# One tryptophan and its neighbors: reading a minibinder interface

The most distinctive feature of this site is a tryptophan, the only one in the target chain. It is broad, flat and mostly greasy, with nonpolar neighbors along the same helical stretch and a fringe of acidic side chains. What should a binder place against it, and around it?

The target is a bZIP transcription factor from Acinetobacter, and the binder is an 86-residue minibinder. Every structure and every ranking here comes from computer prediction; nothing has been measured at the bench.

Target sequence: MHLKNILIGLLFVGLVGCGNPSITQEDYDNMVSEKDQQIADLEDQVTKLQEHISNLEAKTEEVNNQFQRFENENWRDVVPDADNAVEELNTEVENNPDVSY

Starting binder sequence: SLLKRRVRLFLKGVKLFAKALDAVAKGENVDDLVFTEEEVKGVPDEIIDLVLKRAKEVAKSPDKEGNKIAKGAFEEIFIIAMNQNN

The two are predicted to dock like this:
């Protein structure tokens, strides 16, 4: 939500600042439509990045949970679970969301 | 990015150490451990040497001391990985 509000604010600032007295109603409407489309594209990119970040956070938290077990558990019991958690995090690190567009 | 490469290196180092510790848990000799080319691809010798050294120390240690050594080794792998350049 906060990021969407920031993007809307940036668009508003841009529209206010680019007026030309001779611009037609149609030219203005086209400029707004182009900005709306740019916002939609940016929102999609943000959503994909947020999903990737959320997955990274979950997998990182699981790795941390396993490493904390070394304090009170035998390393022989922890290592297989830590190895699995690291493998899942590595898989997500290698998952490249399509956000370059 | 540099950070992403450092994180990948850290994760590879952890996987190598986990394999070495699994060998110790099975009673295998760390000197007989073989890493594949894929497992060590891009991994500095410093991390490989550290992994093997710390796994040998764990193998000689009571479980409580082994836990401390293993935790410390993961931290050392992190430090080495985050200091990598280029």

The tryptophan is target W75. In the starting design, binder helix 1 lays L21, V24 and A25 against it, and V58 joins from helix 2. Further along helix 1, L11 and V14 meet the target's V86, while K15 and R8 form salt bridges with acidic residues: K15 with D83 and E87, R8 with E94. On helix 3, D63 pairs with target R76, N67 hydrogen-bonds to the target's backbone, K71 pairs with E71, and F74 covers F67 and F70. Some numbers occur in both chains, so watch whose residue is meant.

Each variant below is compared with the baseline, the best design so far.

## A70I

Binder A70 sits on helix 3 and only grazes target F70. What happens if this small side chain grows into a branched, greasy one?

The variant ranks higher than the starting design, so A70I is carried forward into the baseline. I70 now lies against both F70 and W75 of the target. The likely reason is size: isoleucine offers more nonpolar surface to two aromatic rings than alanine can.

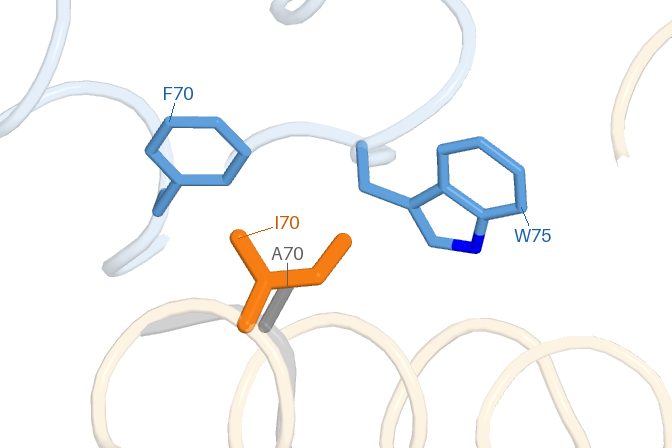
A70I, with the old side chain in gray, the new one in orange and target residues F70 and W75 in blue. Here and below, any dashes link polar atoms that lie close in one sampled model; the text goes by what most predictions agree on, which may be fewer bonds.

## K15G + G66E

Two mutations arrive together. On helix 1, K15 holds salt bridges with target D83 and E87 and rests on V86; glycine has no side chain to do either. On helix 3, G66 just brushes W75, and glutamate brings bulk and a negative charge. Can the interface absorb both?

It ranks far lower, and the baseline stays as it was. The prediction no longer settles on a reliable placement for the binder, so there are no new contacts to interpret. Losing the lysine's charge near two acids may contribute, but the pair cannot show which mutation does the damage.

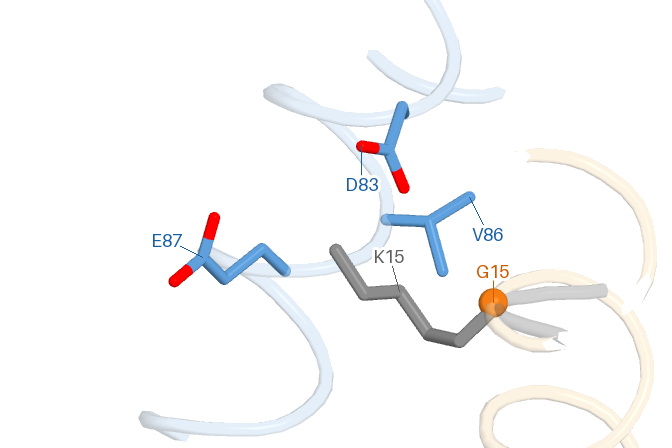
K15G, with target residues D83, V86 and E87.

## K15R + D63N

Here K15 becomes arginine, which keeps the positive charge facing D83 and E87. On helix 3, D63 hydrogen-bonds to target N74, rests on it and forms a salt bridge with R76; asparagine is similar in size but uncharged. Does the interface notice?

Hardly: the variant ranks level with the baseline, which is unchanged. R15 keeps both salt bridges and touches E87 as well as V86. N63 still touches N74 and trades its salt bridge with R76 for a hydrogen bond. Conserved charge at one position and conserved polarity at the other plausibly explain the tie.

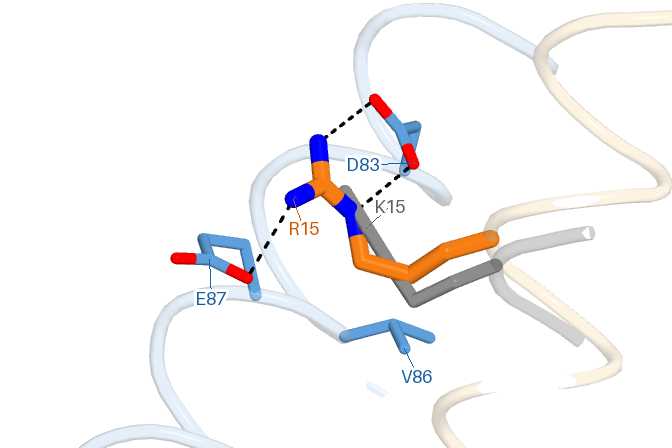
K15R, with target residues D83, V86 and E87.

## K71L

Binder K71, on helix 3, lies along target F70 and E71 and forms a salt bridge with E71. Leucine would give up that charge pair for a purely greasy side chain. Is that a good trade?

By the score, the variant is superior, and K71L joins A70I in the baseline. L71 rests on F70 alone. Leucine's nonpolar character may suit that aromatic neighbor, though the contact list, which is shorter than before, doesn't by itself explain the gain.

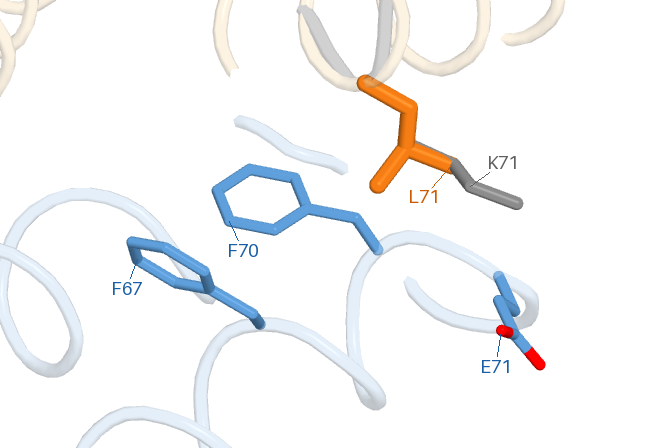
K71L, with target residues F67, F70 and E71.

## D22A

D22 is on helix 1 but has no steady contact with the target. If its charge is removed, is anything lost?

Nothing that changes the ranking: the variant and the baseline are equivalent, and the baseline stands. A22 has no steady target contact either. A hydrogen bond between binder K4 and target N96 disappears, without visible cost. A residue facing away from the partner has little direct say in predicted binding.

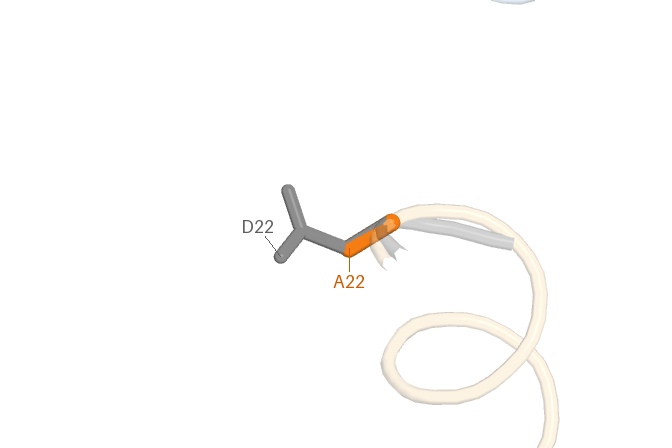
D22A, with no target residue close enough to be drawn.

## V58I

V58 is helix 2's contribution to the tryptophan contact. Isoleucine is the same kind of side chain with one more carbon. Does W75 reward the extra size?

No clear difference appears, and the baseline is kept. I58 still lies against W75. Elsewhere, L71 picks up contact with target E71 while K4 loses a hydrogen bond to the backbone of V93. The two side chains are probably too alike for the swap to matter.

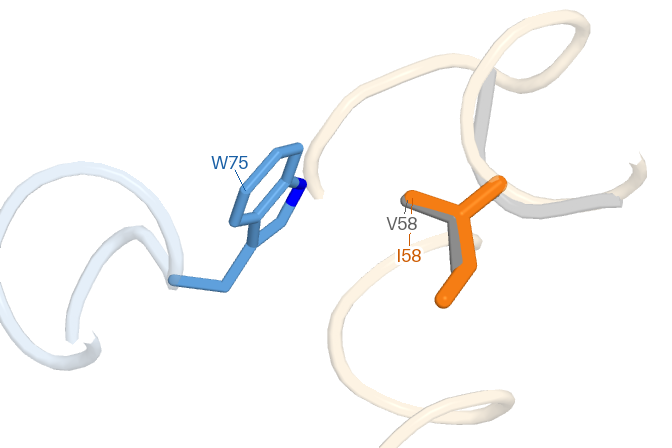
V58I, with target residue W75.

## L71H

Position 71 comes up again, now with leucine resting on target F70. Histidine has a ring, but a polar one. Can it take over?

This variant is a far poorer predicted binder, so L71 remains. H71 loses its hold on F70 and merely skims F67. Binder V14 also loses contact with F67, and K4 its hydrogen bond to the V93 backbone. A polar ring that neither covers F70 nor pairs with E71 is a plausible culprit.

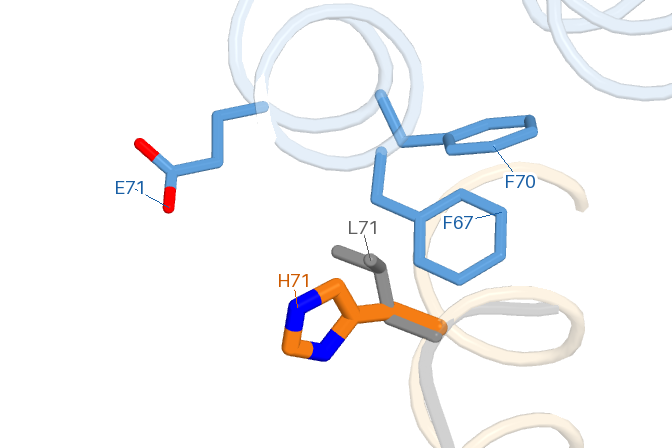
L71H, with target residues F67, F70 and E71.

## F10Y + G66V

F10, on helix 1, only skims target F67, and tyrosine adds a hydroxyl to its ring. G66, on helix 3, grazes W75, and valine would give it a real greasy side chain. More contact with the tryptophan sounds attractive, but is it?

The variant ranks far lower, and neither mutation is kept. V66 does gain contact with W75, yet its neighbor N67 loses both its contact with W75 and its hydrogen bond to that residue's backbone, and D63 no longer touches N74. Added bulk at 66 may disturb these neighbors, but F10Y came along too, so the blame stays unassigned.

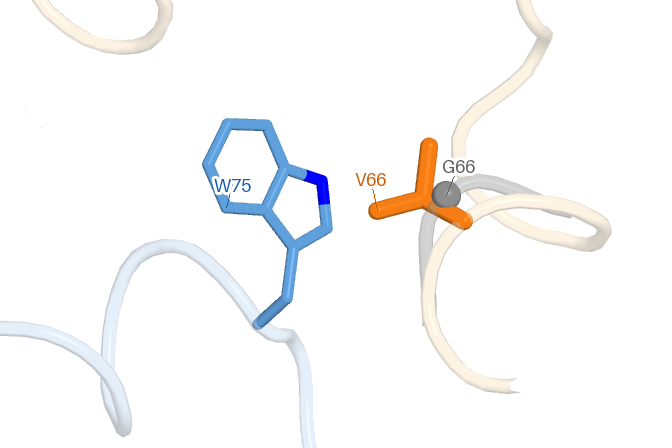
G66V, with target residue W75.

## I70F

Binder I70 rests on target F70 and W75. Phenylalanine is larger and aromatic, like the residues it would face. Does bigger keep getting better here?

It does not: the variant is far inferior by the score, and I70 stays. The new F70 of the binder reaches target F67, F70 and V79, but W75 drops off its list. Binder F74 also loses target F70, and V14 loses F67. The larger ring probably crowds a space that isoleucine fits.

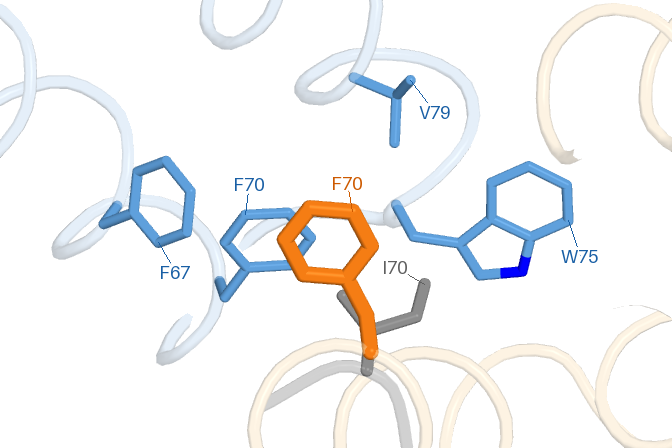
I70F, with target residues F67, F70, W75 and V79.

## A18L + F74L

On helix 1, A18 touches target D83, and leucine would extend its greasy reach. On helix 3, F74 covers target F67 and F70, and leucine would replace its ring with a smaller nonpolar side chain. One mutation adds bulk and the other removes it; where does the balance fall?

The pair is a better predicted binder, and both mutations enter the baseline. L18 now meets V79, A82 and D83, while L74 still covers F67 and F70. Extra nonpolar contact around V79 is a reasonable explanation, but the mutations were made together and the credit cannot be divided. The gain comes despite K4 losing its contacts with V93 and L11 its contact with V86.

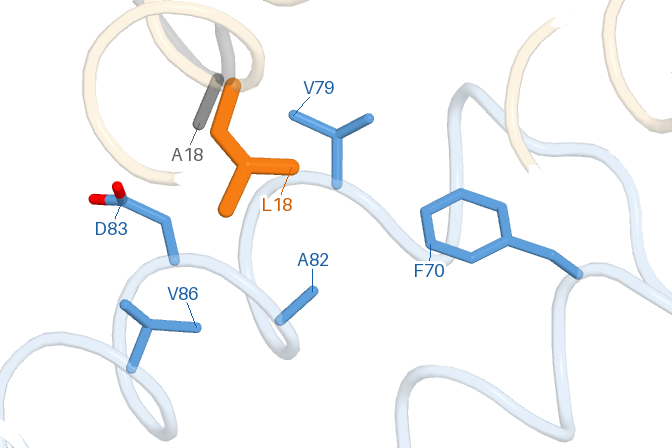
A18L, with target residues F70, V79, A82, D83 and V86.

## L18E

L18 now rests on V79, A82 and D83. Glutamate is also long, but negatively charged. What does it meet in this acidic neighborhood?

The variant ranks lower, and L18 is retained. E18 keeps A82 and D83 and even hydrogen-bonds to the backbone of D83, but it loses V79 and brings its charge close to D83's own. Repulsion between like charges likely outweighs the new hydrogen bond.

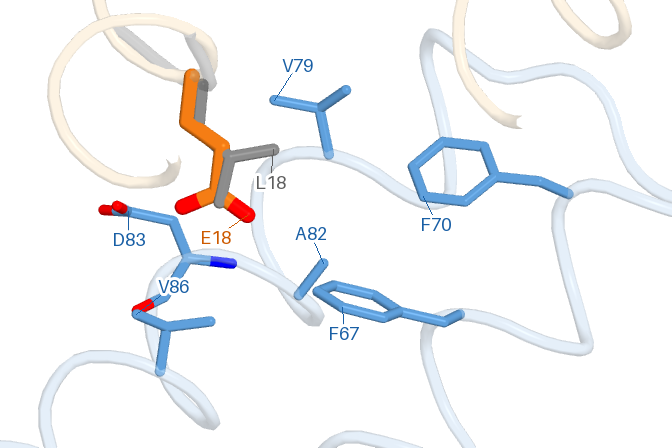
L18E, with target residues F67, F70, V79, A82, D83 and V86.

## F10V + N67S

F10 still only skims target F67. N67 looks far busier: it hydrogen-bonds to the backbone of F70, E73 and W75 and rests on W75. Valine and serine are both smaller. How much do those contacts matter?

Less than their number suggests: the variant ranks about even with the baseline, which is not replaced. S67 keeps only the hydrogen bond to the F70 backbone, and V10 has no steady contact. L11 gains V93, while V14 loses F67 and D63 loses N74. The contacts don't explain why so much can go at so little predicted cost.

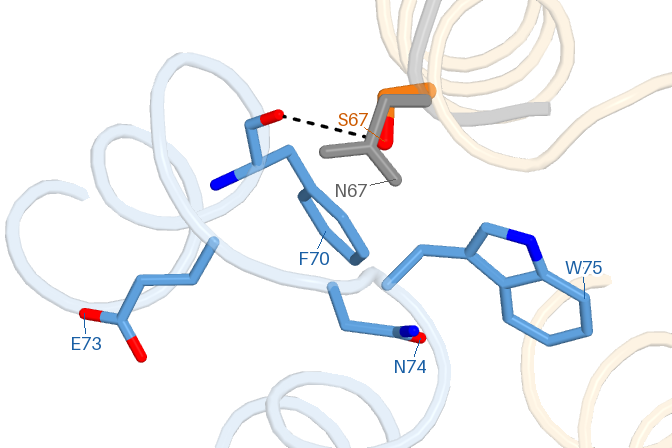
N67S, with target residues F70, E73, N74 and W75.

## K4L

K4, near the start of helix 1, lightly touches target V93 and N96. Would a greasy leucine do better beside that valine?

The prediction shows no real preference, and K4 stays. L4 still makes only light contact with V93. With so little contact before or after, the side chain's character probably has little to act on.

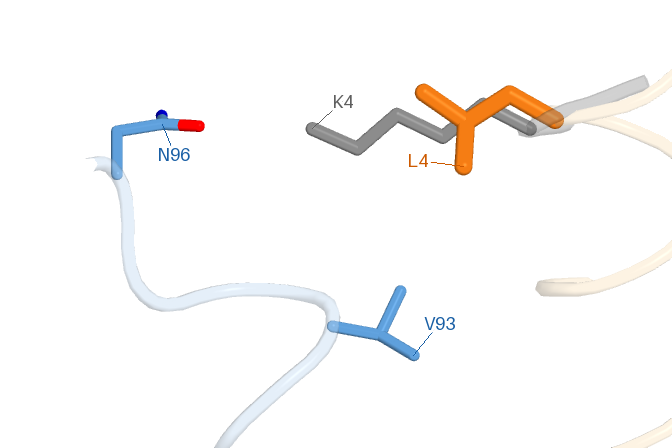
K4L, with target residues V93 and N96.

## L21W + L71F

L21, on helix 1, rests on W75 and V79; L71, on helix 3, rests on F70 and E71. Both leucines become large aromatics, facing a site already rich in rings. Is there room?

The variant ranks far lower, and both leucines stay. The prediction gives no dependable binding arrangement, so no contacts can be read from it. Excess bulk is a fair suspicion, but not one that can be pinned on either mutation.

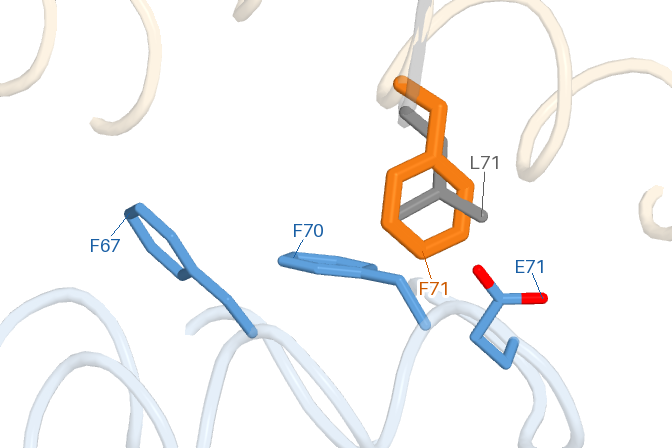
L71F, with target residues F67, F70 and E71.

## D63N

This mutation appeared earlier beside K15R; now it stands alone. D63 touches and hydrogen-bonds to N74 and forms a salt bridge with R76. Is the negative charge needed?

Apparently not: the variant matches the baseline, which remains in place. N63 loses N74 but hydrogen-bonds to R76, and N67 gains contact with target F70. That polar link to R76 may be enough to stand in for the salt bridge.

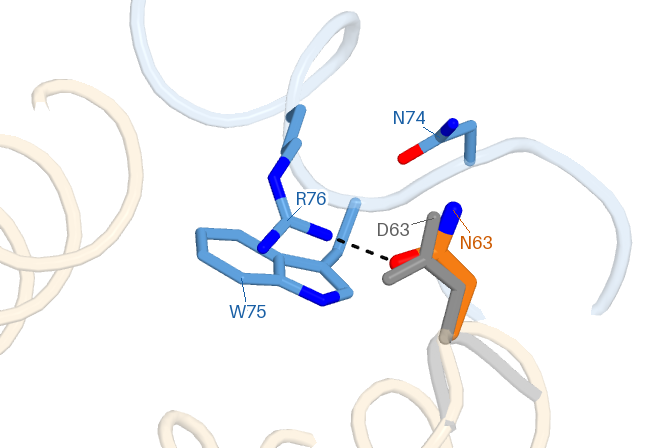
D63N, with target residues N74, W75 and R76.

## L71K

This mutation restores the starting design's lysine, in a binder that has since changed at other positions. L71 touches F70 and E71. Does going back undo the earlier gain?

It makes no clear difference, and the baseline keeps L71. K71 touches the same two residues and regains its salt bridge with E71. That charge pair may offset the loss of a greasy side chain, so leucine's earlier advantage over lysine seems to depend on the surrounding design.

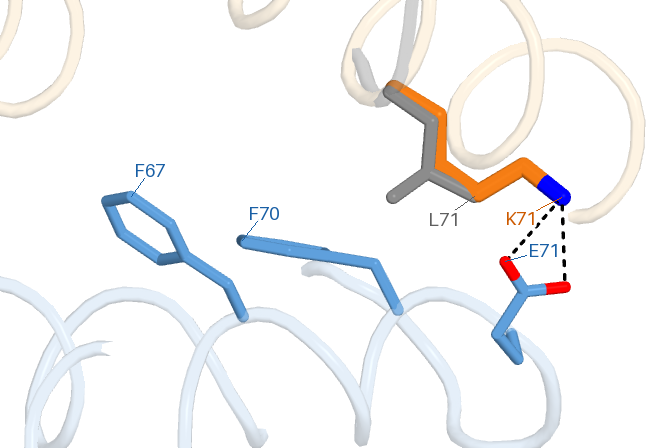
L71K, with target residues F67, F70 and E71.

## L74I

L74 covers target F67 and F70. Isoleucine has the same number of carbons, arranged differently. Does the shape matter?

Not noticeably: the two rank alike, and L74 is kept. I74 touches the same pair of phenylalanines, as expected from two nonpolar side chains of equal size.

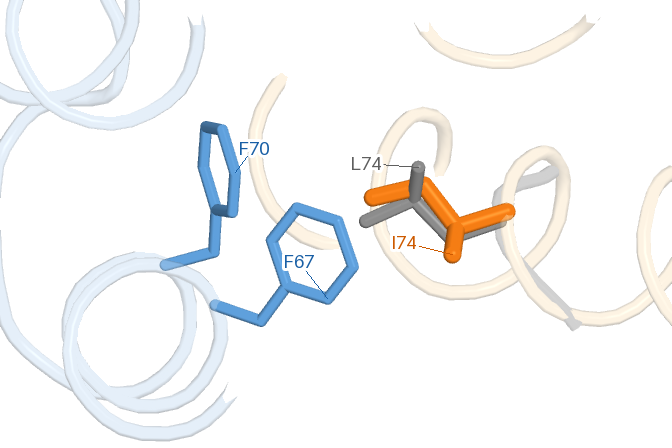
L74I, with target residues F67 and F70.

## The design that remains

The overall best carries A18L, A70I, K71L and F74L, and ranks far higher than the starting design.

Final binder sequence: SLLKRRVRLFLKGVKLFLKALDAVAKGENVDDLVFTEEEVKGVPDEIIDLVLKRAKEVAKSPDKEGNKIILGALEEIFIIAMNQNN

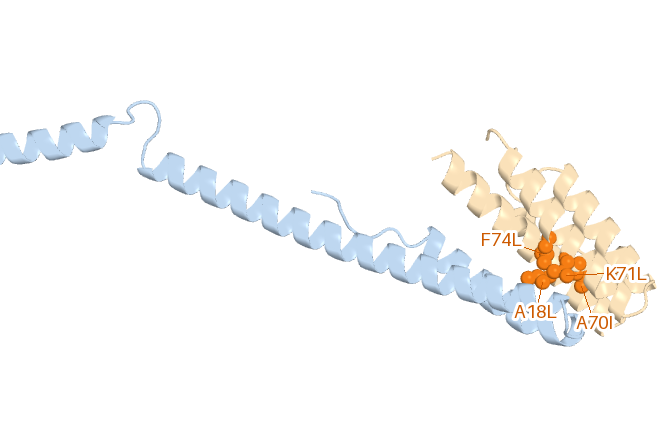
The whole final complex, with the target in pale blue, the binder in pale orange and the side chains that differ from the start as orange spheres.

## What this target wants from a binder

The predictions favor a greasy core around W75, built from binder L21, V24, A25, V58 and I70, though V24 and A25 were never varied. Position 70 wants a mid-sized side chain: isoleucine ranks above both alanine and phenylalanine. Valine and isoleucine serve equally well at 58.

Beside that core, position 18 favors leucine over glutamate near V79 and D83; its advantage over alanine is likely but was seen only alongside F74L. Position 74 needs a nonpolar side chain over F67 and F70, with leucine and isoleucine equivalent. At 71, leucine or lysine works in the final design, while histidine fails badly.

Around the rim, positive charge suits the target's acids. K15 faces D83 and E87, and arginine appears to serve as well; R8 faces E94 but was not tested. At 63, a polar partner for R76 seems sufficient, charged or not.

The predictions advise against negative charge beside D83 and oversized rings at position 70. They also urge caution about replacing G66 or adding large aromatics at 21 and 71, since those changes ranked far lower, but only in pairs that leave the cause open.